User: What surface does this binder cover? It is a 74-residue minibinder, and its target is a bacterial NIF system FeS cluster assembly NifU N-terminal domain-containing protein, possibly just one domain of it.

Target sequence: MTRDTIYRDILLEHARHPKNSGRLENPGLSASVHNPLCGDELELTLALSGELIQDCRTIVRGCSICQASASIMSEMIIKKTLKEAIITGRLFDESLRKDNEDVPEMVEPLRPFLALKAHRSRIKCMKLAWDALEECANQDKSPNYT

Starting binder: SKRELRAIVRRLRSPRMAEVIREGIANNDTADTIAFWLEINEMDEKDPAKRREYRRLLREVKRLAAEEEAAAQQ

Backbone model:
């Protein structure tokens, strides 16, 4: 079994059985984003405890690549600070744009997507969940925890 | 092989399924990678009849992928 076969199996599993699907009832932060190229929509809700992401849920209406990306992101960012999660997403975006194989350790769980970056039309699908995370961070001024 | 993949394309009635394979050939993808994209498209397909057609095609392409992997291990 090759490394690429393992990566594709990881993506298929996350697409078929996505982790952390749903919507938090009382989120501290939320965002909705849209991919105009394929019509994918994604809702992200986060519960924060101080700086830490305590819980993360996503609803994806779109393609299986977007679903897998949201699933993997949710596992990566729970129990991280919002700042750490944003840095991870930015390193992923940078790694998608570069041709070298050096990948920061923070983005290692995203290697299955990096192996597919030649399919340029799918890059937005891979990033949509991370775009929603950026939007959540832009709204982080007055979380309502009442 | 590309020859076998092109033969499959000539037999396909679905333009969408043929396009997935043609794109893989153009990108120099292995049959295993083409099978992955067929599976993604099958999962995204809402029409049960078209999903069944994807699954039939997927079985044929996966057979080619297994043959390519076995040959590479010799």
């Amino acid at each position: 079994m090759t490394r690429d076969t393992i990566y594709r199996d990881i993506l298929l599993e996350h697409a078929r059985h996505p982790k952390n699907s749903g919507r938090l009832e009382n989120p501290g932060l939320s965002a909705s984003v849209h991919n105009p190229l394929c019509g994918d929509e994604l809702e992200l809700t986060l519960a924060l405890s101080g700086e830490l992401i305590q819980d993360c849920r996503t609803i994806v209406r779109g393609c299986s690549i977007c679903q897998a990306s949201a699933s993997i992101m949710s596992e990566m960012i729970i129990k991280k600070t919002l700042k750490e999660a944003i840095i991870t997403g930015r390193l992923f975006d940078e790694s998608l744009r570069k041709d070298n194989e050096d990948v920061p350790e923070m983005v290692e769980p995203l290697r299955p997507f990096l192996a597919l970056k030649a399919h340029r039309s799918r890059i937005k699908c891979m990033k949509l969940a991370w775009d929603a995370l950026e939007e959540c961070a832009n709204q982080d001024k007055s979380p309502n925890y009442t | 092989s590309k020859r076998e993949l092109r033969a499959i394309v000539r037999r396909l009635r679905s333009p969408r399924m043929a396009e997935v394979i043609r794109e893989g050939i153009a990108n120099n993808d292995t049959a295993d990678t083409i099978a992955f994209w067929l599976e993604i498209n099958e999962m995204d397909e809402k029409d049960p009849a078209k999903r069944r057609e994807y699954r039939r095609l997927l079985r044929e392409v996966k057979r080619l992928a297994a043959e390519e992997e076995a040959a590479a291990q010799q």

Expert: It covers a mostly helical patch, where the target's L11, L12, I65 and L116 are bordered by polar residues such as R8, R16, S64, H119 and R122. The binder meets it mainly with its third helix. Every structure and outcome here comes from computation, with no affinity measured.

User: The first step is T33A/E39Y/N41D, all on that helix. Binder T33 hydrogen-bonds to target R8, E39 lies against L12 and pairs with target R16, and N41 grazes R122. How would binding shift?

Expert: It is predicted to strengthen, so all three substitutions carry forward. A33 gives up the hydrogen bond, Y39 packs against the target's L12 and R16 and hydrogen-bonds to the latter, and D41 forms a salt bridge with R122. The added ring and charge pair plausibly help, though their shares can't be separated.

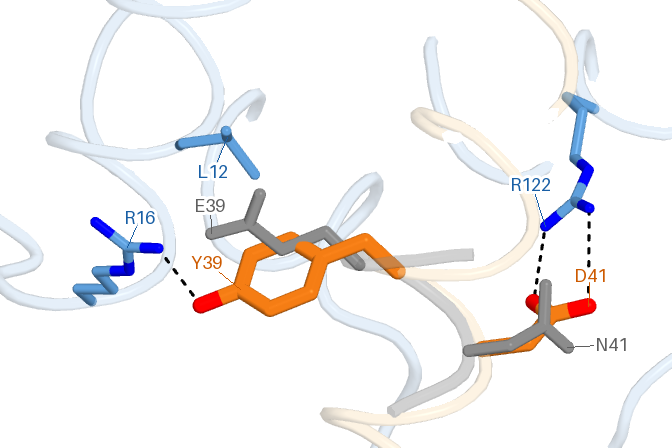
Binder substitutions E39Y and N41D beside target L12, R16 and R122, with old side chains gray, new ones orange and target residues blue. Here and below, any dashes link polar atoms that lie close in one sampled model; the text counts only contacts that most of the models share.

User: Next is W37Y/I40Y/M43Q. Binder W37 contacts target I65, L116, H119 and R122, I40 rests on S64 and I65, and M43 now only brushes the L12 area. Would this beat the best design so far?

Expert: Probably not; it is predicted to fall far short. No reliable binding arrangement emerges. Tyrosine may be too bulky at 40, but any of the three could be responsible.

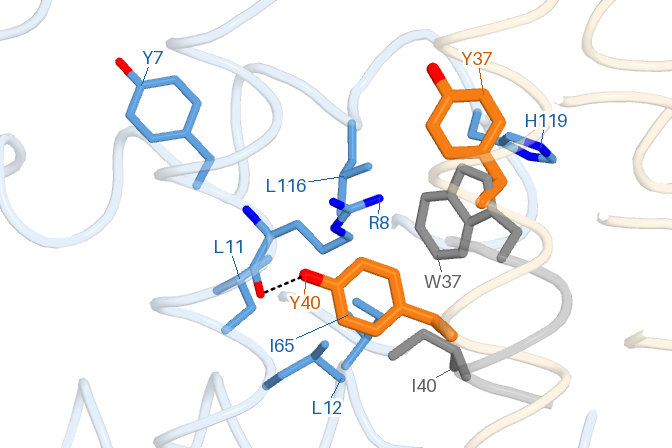
Binder I40Y and W37Y near target L11, L12, I65, L116 and H119.

User: Should M43Y alone bind worse? Binder M43 makes only glancing contact with the target's L12, A15, R16 and S64.

Expert: Yes, far worse in the prediction. Y43 packs against target R16, so the contacts don't explain the drop.

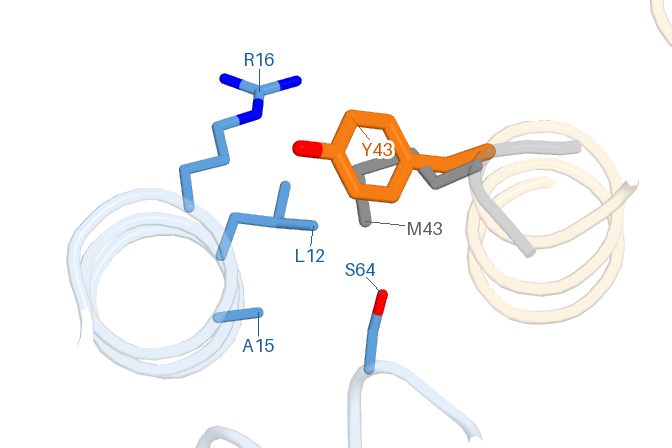
Binder M43Y beside target L12, A15, R16 and S64.

User: Is there a penalty for R16M/F36D/I40K? The binder's own R16, in its second helix, has no steady partner. F36 lies on target R8, L12 and L116, and I40 on S64 and I65.

Expert: A large one is predicted, and the binder finds no convincing placement. The likely cause is putting two charges against a largely nonpolar patch, where they would lose contact with water.

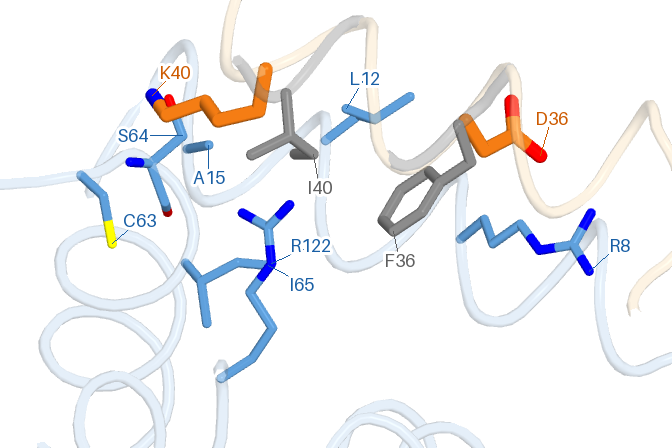
Binder F36D and I40K, laid onto the earlier design's pose, near target R8, L12, S64 and I65.

User: What would D29A/W37M/M43Y do? Binder D29, in a loop, hydrogen-bonds to target H119. W37 does too, while packing on I65, L116, H119 and R122, and M43 skims L12 and its neighbours.

Expert: Binding would probably strengthen, and this becomes the best design so far. A29 grazes target A118, M37 keeps the tryptophan's packing partners without its hydrogen bond, and Y43 lies on L12. The binder shifts: its E23 gains contacts with target S121, while its D32 loses a salt bridge to R8 and ends up near D4. M43Y fares badly alone, so its effect seems to depend on context. Perhaps flexible methionine and the smaller loop residue permit a seating that accommodates it.

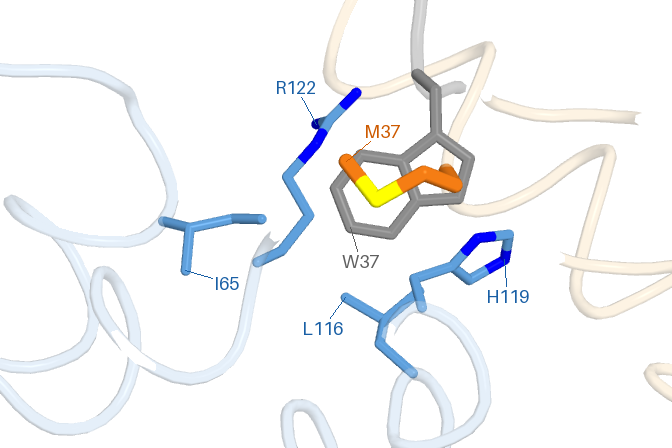
Binder W37M among target I65, L116, H119 and R122.

User: Would E23H/I40F/Y43P outdo that design? Binder E23, in the second helix, lies along target H119 to S121, hydrogen-bonding to the R120 and S121 backbone and the S121 side chain. I40 now sits on L11 and I65, and Y43 on L12.

Expert: Probably not; the prediction is far worse, with no dependable model of the complex. Proline could disrupt the main binding helix, phenylalanine could crowd position 40, and histidine may not replace the glutamate's hydrogen bonds.

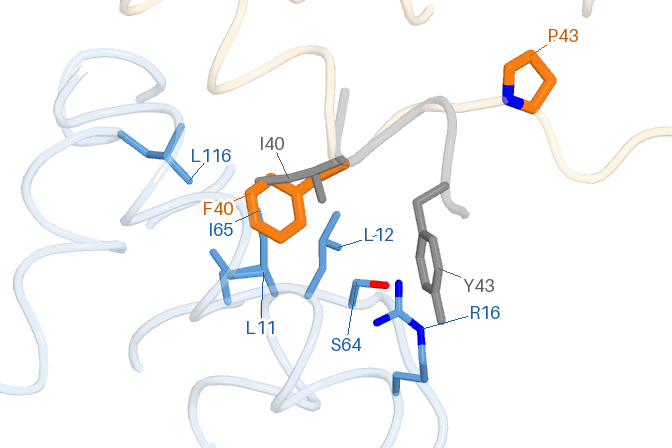
Binder I40F and Y43P, laid onto the earlier design's pose, near target L11, L12, R16 and I65.

User: Should Y43F, at the binder ring resting on target L12, bind worse?

Expert: No, it should be about the same, and Y43 stays. F43 touches the target's L12, R16 and S64. The hydroxyl appears dispensable.

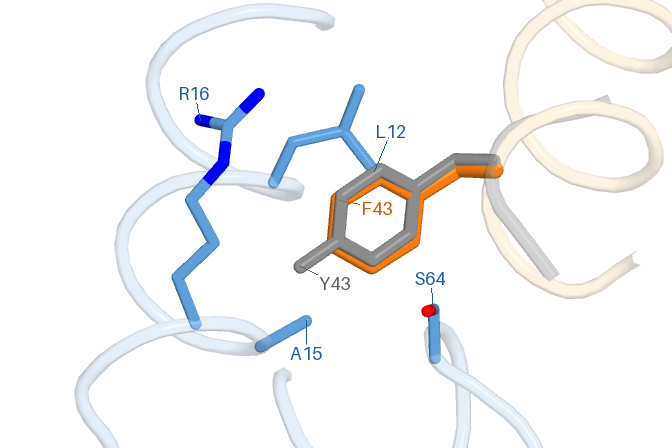
Binder Y43F beside target L12, A15, R16 and S64.

User: Does R16N/E23R/I40V cost anything? Binder R16 is near the like charge of target R122, E23 hydrogen-bonds to R120 and S121, and I40 packs on L11 and I65.

Expert: Yes, a penalty is predicted. N16 has no steady partner, R23 lies against target R120 without the hydrogen bonds, and V40 keeps I65 but loses L11. Those losses may outweigh any relief from removing the repulsion.

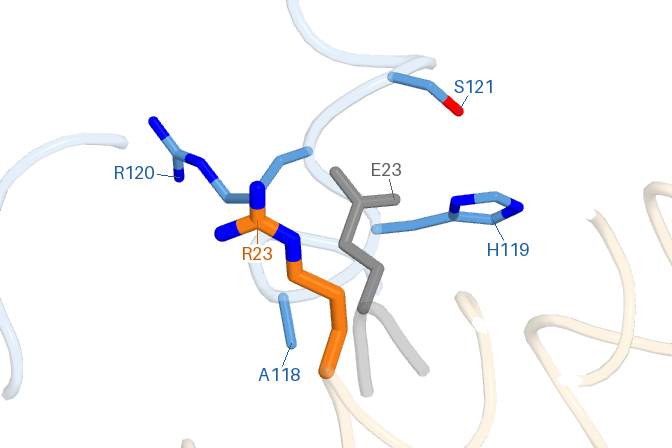
Binder E23R beside target A118, H119, R120 and S121.

User: How would binding change with D32S? Binder D32, early in the third helix, sits close to target D4.

Expert: It is expected to strengthen, and S32 is carried forward. The serine hydrogen-bonds to D4. Since this is the only substitution, the gain is its own, probably because a small neutral donor replaces a clash between two negative charges.

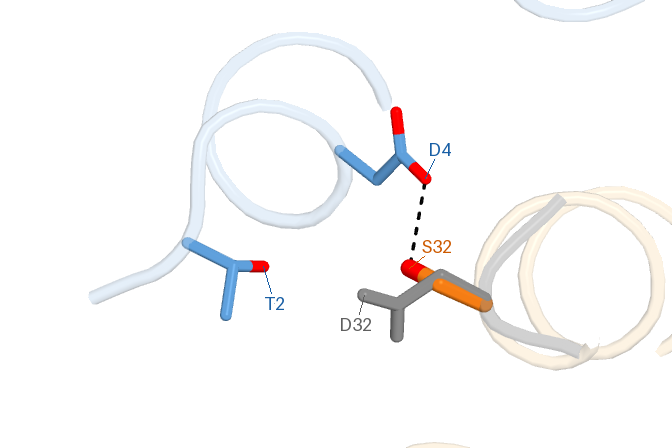
Binder D32S beside target T2 and D4.

User: Would A33P beat the best design so far? Binder A33 only lightly touches target D4, A115, L116 and H119.

Expert: Probably not; they are predicted to be even, so alanine remains. P33 makes the same faint contacts. Proline is often tolerated near the start of a helix, which may explain this.

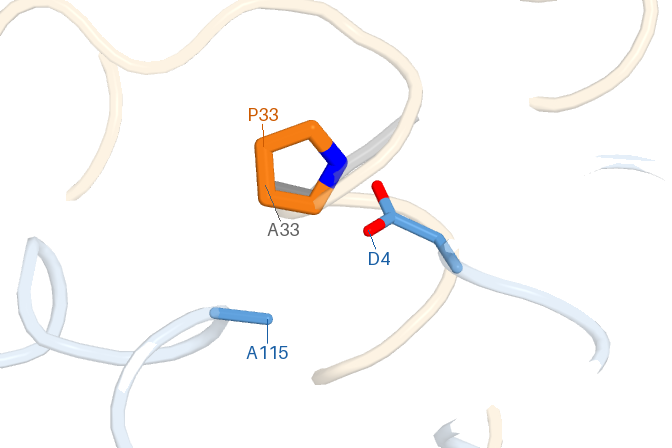
Binder A33P near target D4 and A115.

User: Should F36W bind worse? Binder F36 nestles among target D4, Y7, R8, L11, A115 and L116.

Expert: Yes, it is predicted to be far worse. W36 retains only R8, L11 and L116, and binder E23 loses its hydrogen bonds to S121. Despite a few new contacts elsewhere, the larger ring apparently fits this site less well and displaces the binder.

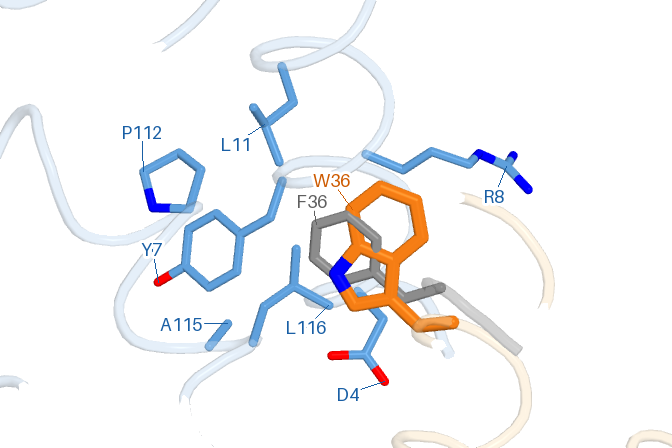
Binder F36W among target D4, Y7, R8, L11, A115 and L116.

User: Any penalty from G24A/Y39H/I40P? Binder G24, in the second helix, grazes target H119, Y39 now lies on R8 and L12, and I40 on L11 and I65.

Expert: Yes, a large predicted one, with no trustworthy docked arrangement. Proline in the middle of the binding helix is the obvious suspect, since it breaks backbone hydrogen bonding, but the other two could contribute.

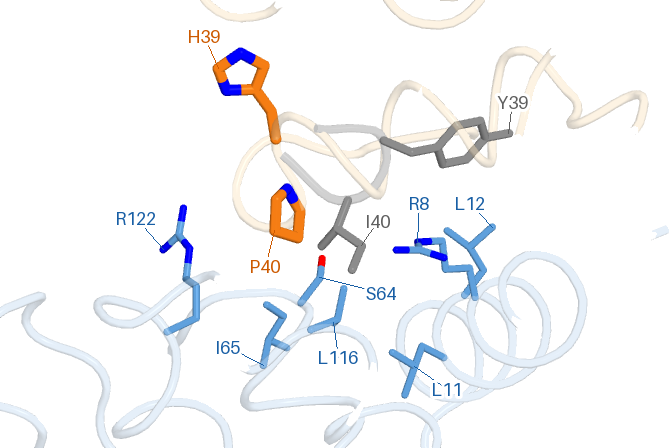
Binder I40P and Y39H near target R8, L11, L12 and I65.

User: What happens with D44G? Binder D44, late in the third helix, rests against target C63 and S64 and hydrogen-bonds to both the backbone and side chain of S64.

Expert: Binding would likely weaken. G44 hardly reaches S64, and a new contact between binder I40 and target L12 doesn't compensate. The carboxylate probably anchors this end of the helix, and glycine may also loosen the helix itself.

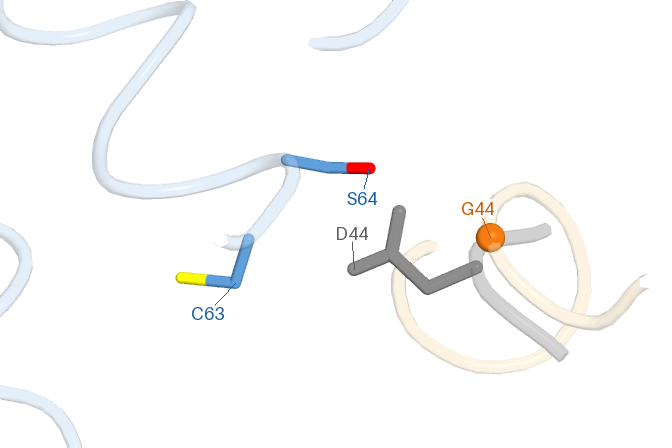
Binder D44G beside target C63 and S64.

User: Would G24L/A33L/Y39H come out ahead? Binder G24 and A33 both brush target H119, with A33 also near D4, A115 and L116, while Y39 covers R8 and L12.

Expert: Probably not; it is predicted to fall far behind. L24 packs on target A118, L33 makes a backbone hydrogen bond with D4, and H39 bonds to R8 but leaves L12. Binder E23 also loses its bonds to the target backbone. Two leucines in place of tiny residues may push the binder out of position.

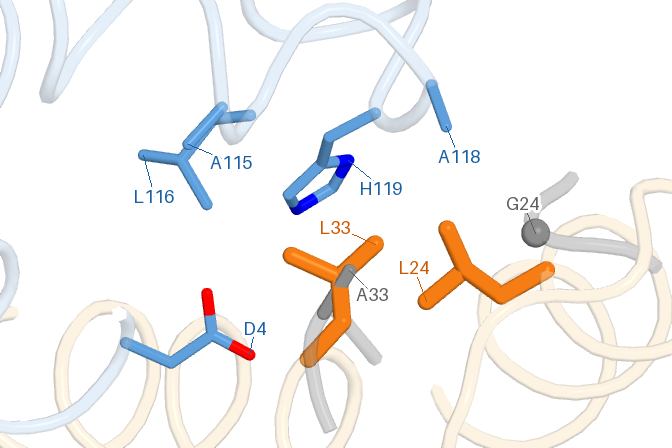
Binder A33L and G24L near target D4, A115, L116, A118 and H119.

User: Should A29L bind worse? This binder loop residue just reaches target A118.

Expert: No, about the same is expected, and A29 stays. L29 packs on A118 and a few other contacts appear, while binder E23 again loses its backbone bonds. The gains and losses may cancel, which suggests those E23 bonds are not indispensable.

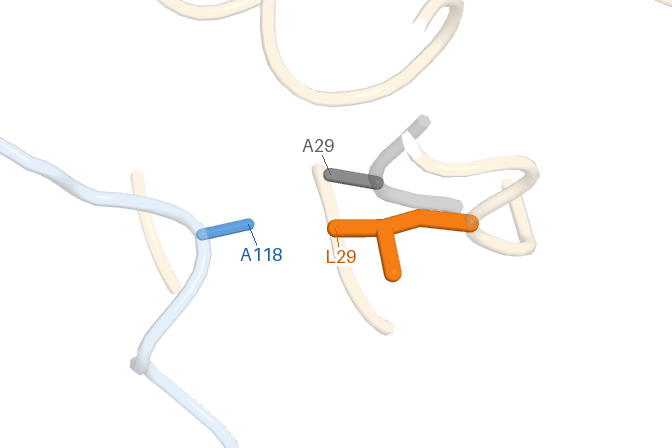
Binder A29L beside target A118.

User: Is there a cost to S32N/I34Q/D44H? Binder S32 hydrogen-bonds to target D4, I34 skims H119, and D44 hydrogen-bonds to S64.

Expert: Yes, the predicted cost is large. N32, Q34 and H44 make only faint contact with those respective partners. Losing hydrogen bonds at both ends of the helix is a plausible reason, consistent with the single substitutions at 32 and 44.

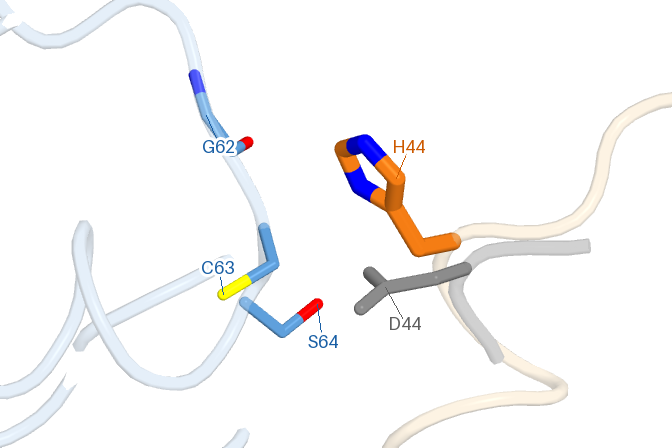
Binder D44H near target G62, C63 and S64.

User: How would G24A/N27I/I40T affect binding? Binder G24 grazes target H119, N27 in the same helix rests on A118 and hydrogen-bonds to its backbone, and I40 contacts L11 and I65.

Expert: It would likely weaken a great deal. A24 has no steady contact, I27 touches A118 without the hydrogen bond, and T40 keeps only I65. Binder E23 loses its backbone bonds too. A weaker hold on the target's loop and a smaller, more polar residue at 40 could both matter.

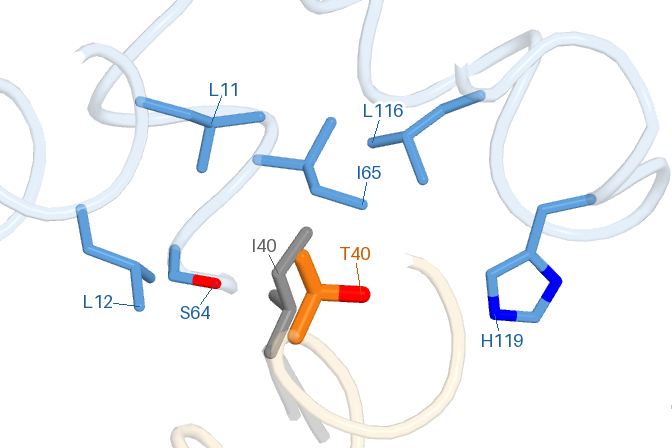
Binder I40T near target L11, L12, S64, I65 and L116.

User: Would Y39F improve on the best design so far? Binder Y39 lies across target R8 and L12.

Expert: Probably not; the prediction has them level, and Y39 is kept. F39 covers the same two residues, so the ring seems to do the work without the hydroxyl.

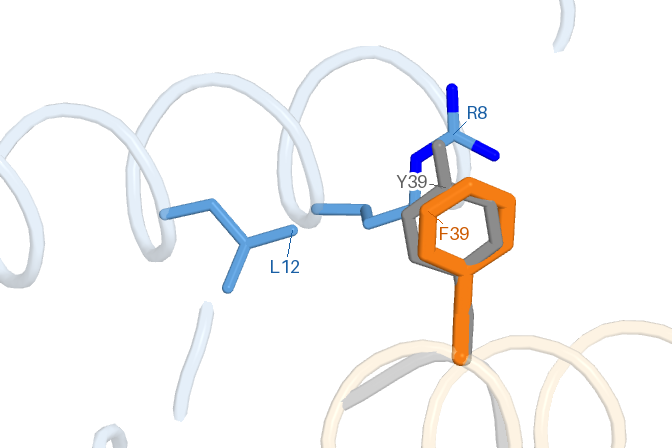
Binder Y39F beside target R8 and L12.

User: Should F36V/D41M/E69I bind worse? Binder F36 sits among target D4, Y7, R8, L11, A115 and L116, D41 pairs with R122, and E69, in the fourth helix, brushes T2.

Expert: Yes, it is predicted to be worse. V36 loses Y7, L11 and A115, M41 only grazes R122, and I69 remains marginal. Binder I40 also slips off L11. An underfilled site and the missing salt bridge are both likely contributors.

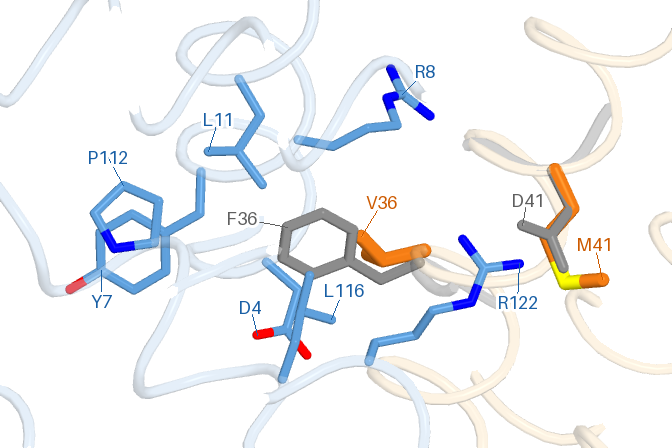
Binder F36V and D41M near target D4, Y7, R8, L11, L116 and R122.

User: Which design is best overall?

Expert: The one reached with D32S, which carries D29A/D32S/T33A/W37M/E39Y/N41D/M43Y. It is predicted to bind far better than the start, with a confidently modelled interface.

Final binder: SKRELRAIVRRLRSPRMAEVIREGIANNATASAIAFMLYIDEYDEKDPAKRREYRRLLREVKRLAAEEEAAAQQ

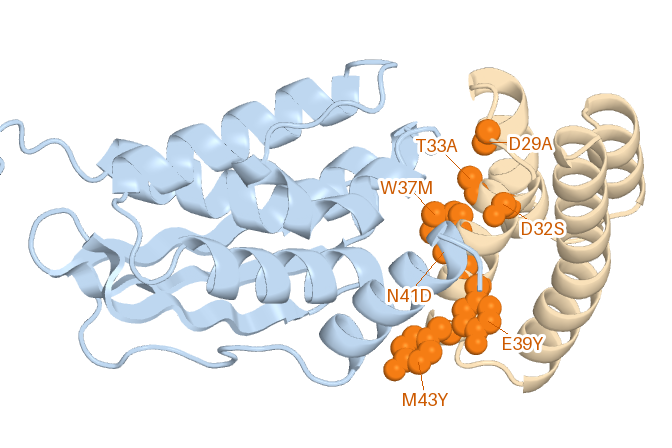
The final complex, with the target pale blue, the binder pale orange and side chains that differ from the start as orange spheres.

User: So what does this target want from a binder?

Expert: The predictions favor a helix with a nonpolar face and polar anchors around it. Phenylalanine at binder 36 suits the site around target Y7, L11 and L116. Methionine at 37 lies on I65, L116 and H119, and isoleucine at 40 spans L11 and I65. Every replacement at 40 fares worse, though always alongside other substitutions. At 39 and 43, either tyrosine or phenylalanine covers target L12, although tyrosine at 43 is tolerated only together with D29A/W37M.

Around that face, they favor serine at binder 32 for target D4 and aspartate at 44 for S64. With less direct evidence, they also favor aspartate at 41 for R122, and E23 and N27 along the target's A118 to S121 stretch. Binder 29 accepts alanine or leucine, and 33 alanine or proline.

They argue against a negative charge facing target D4, tryptophan at binder 36 and glycine at 44. Judging from combined substitutions, it also seems best to avoid charges in the nonpolar centre, added bulk at 24, and proline in the middle or later part of the binding helix.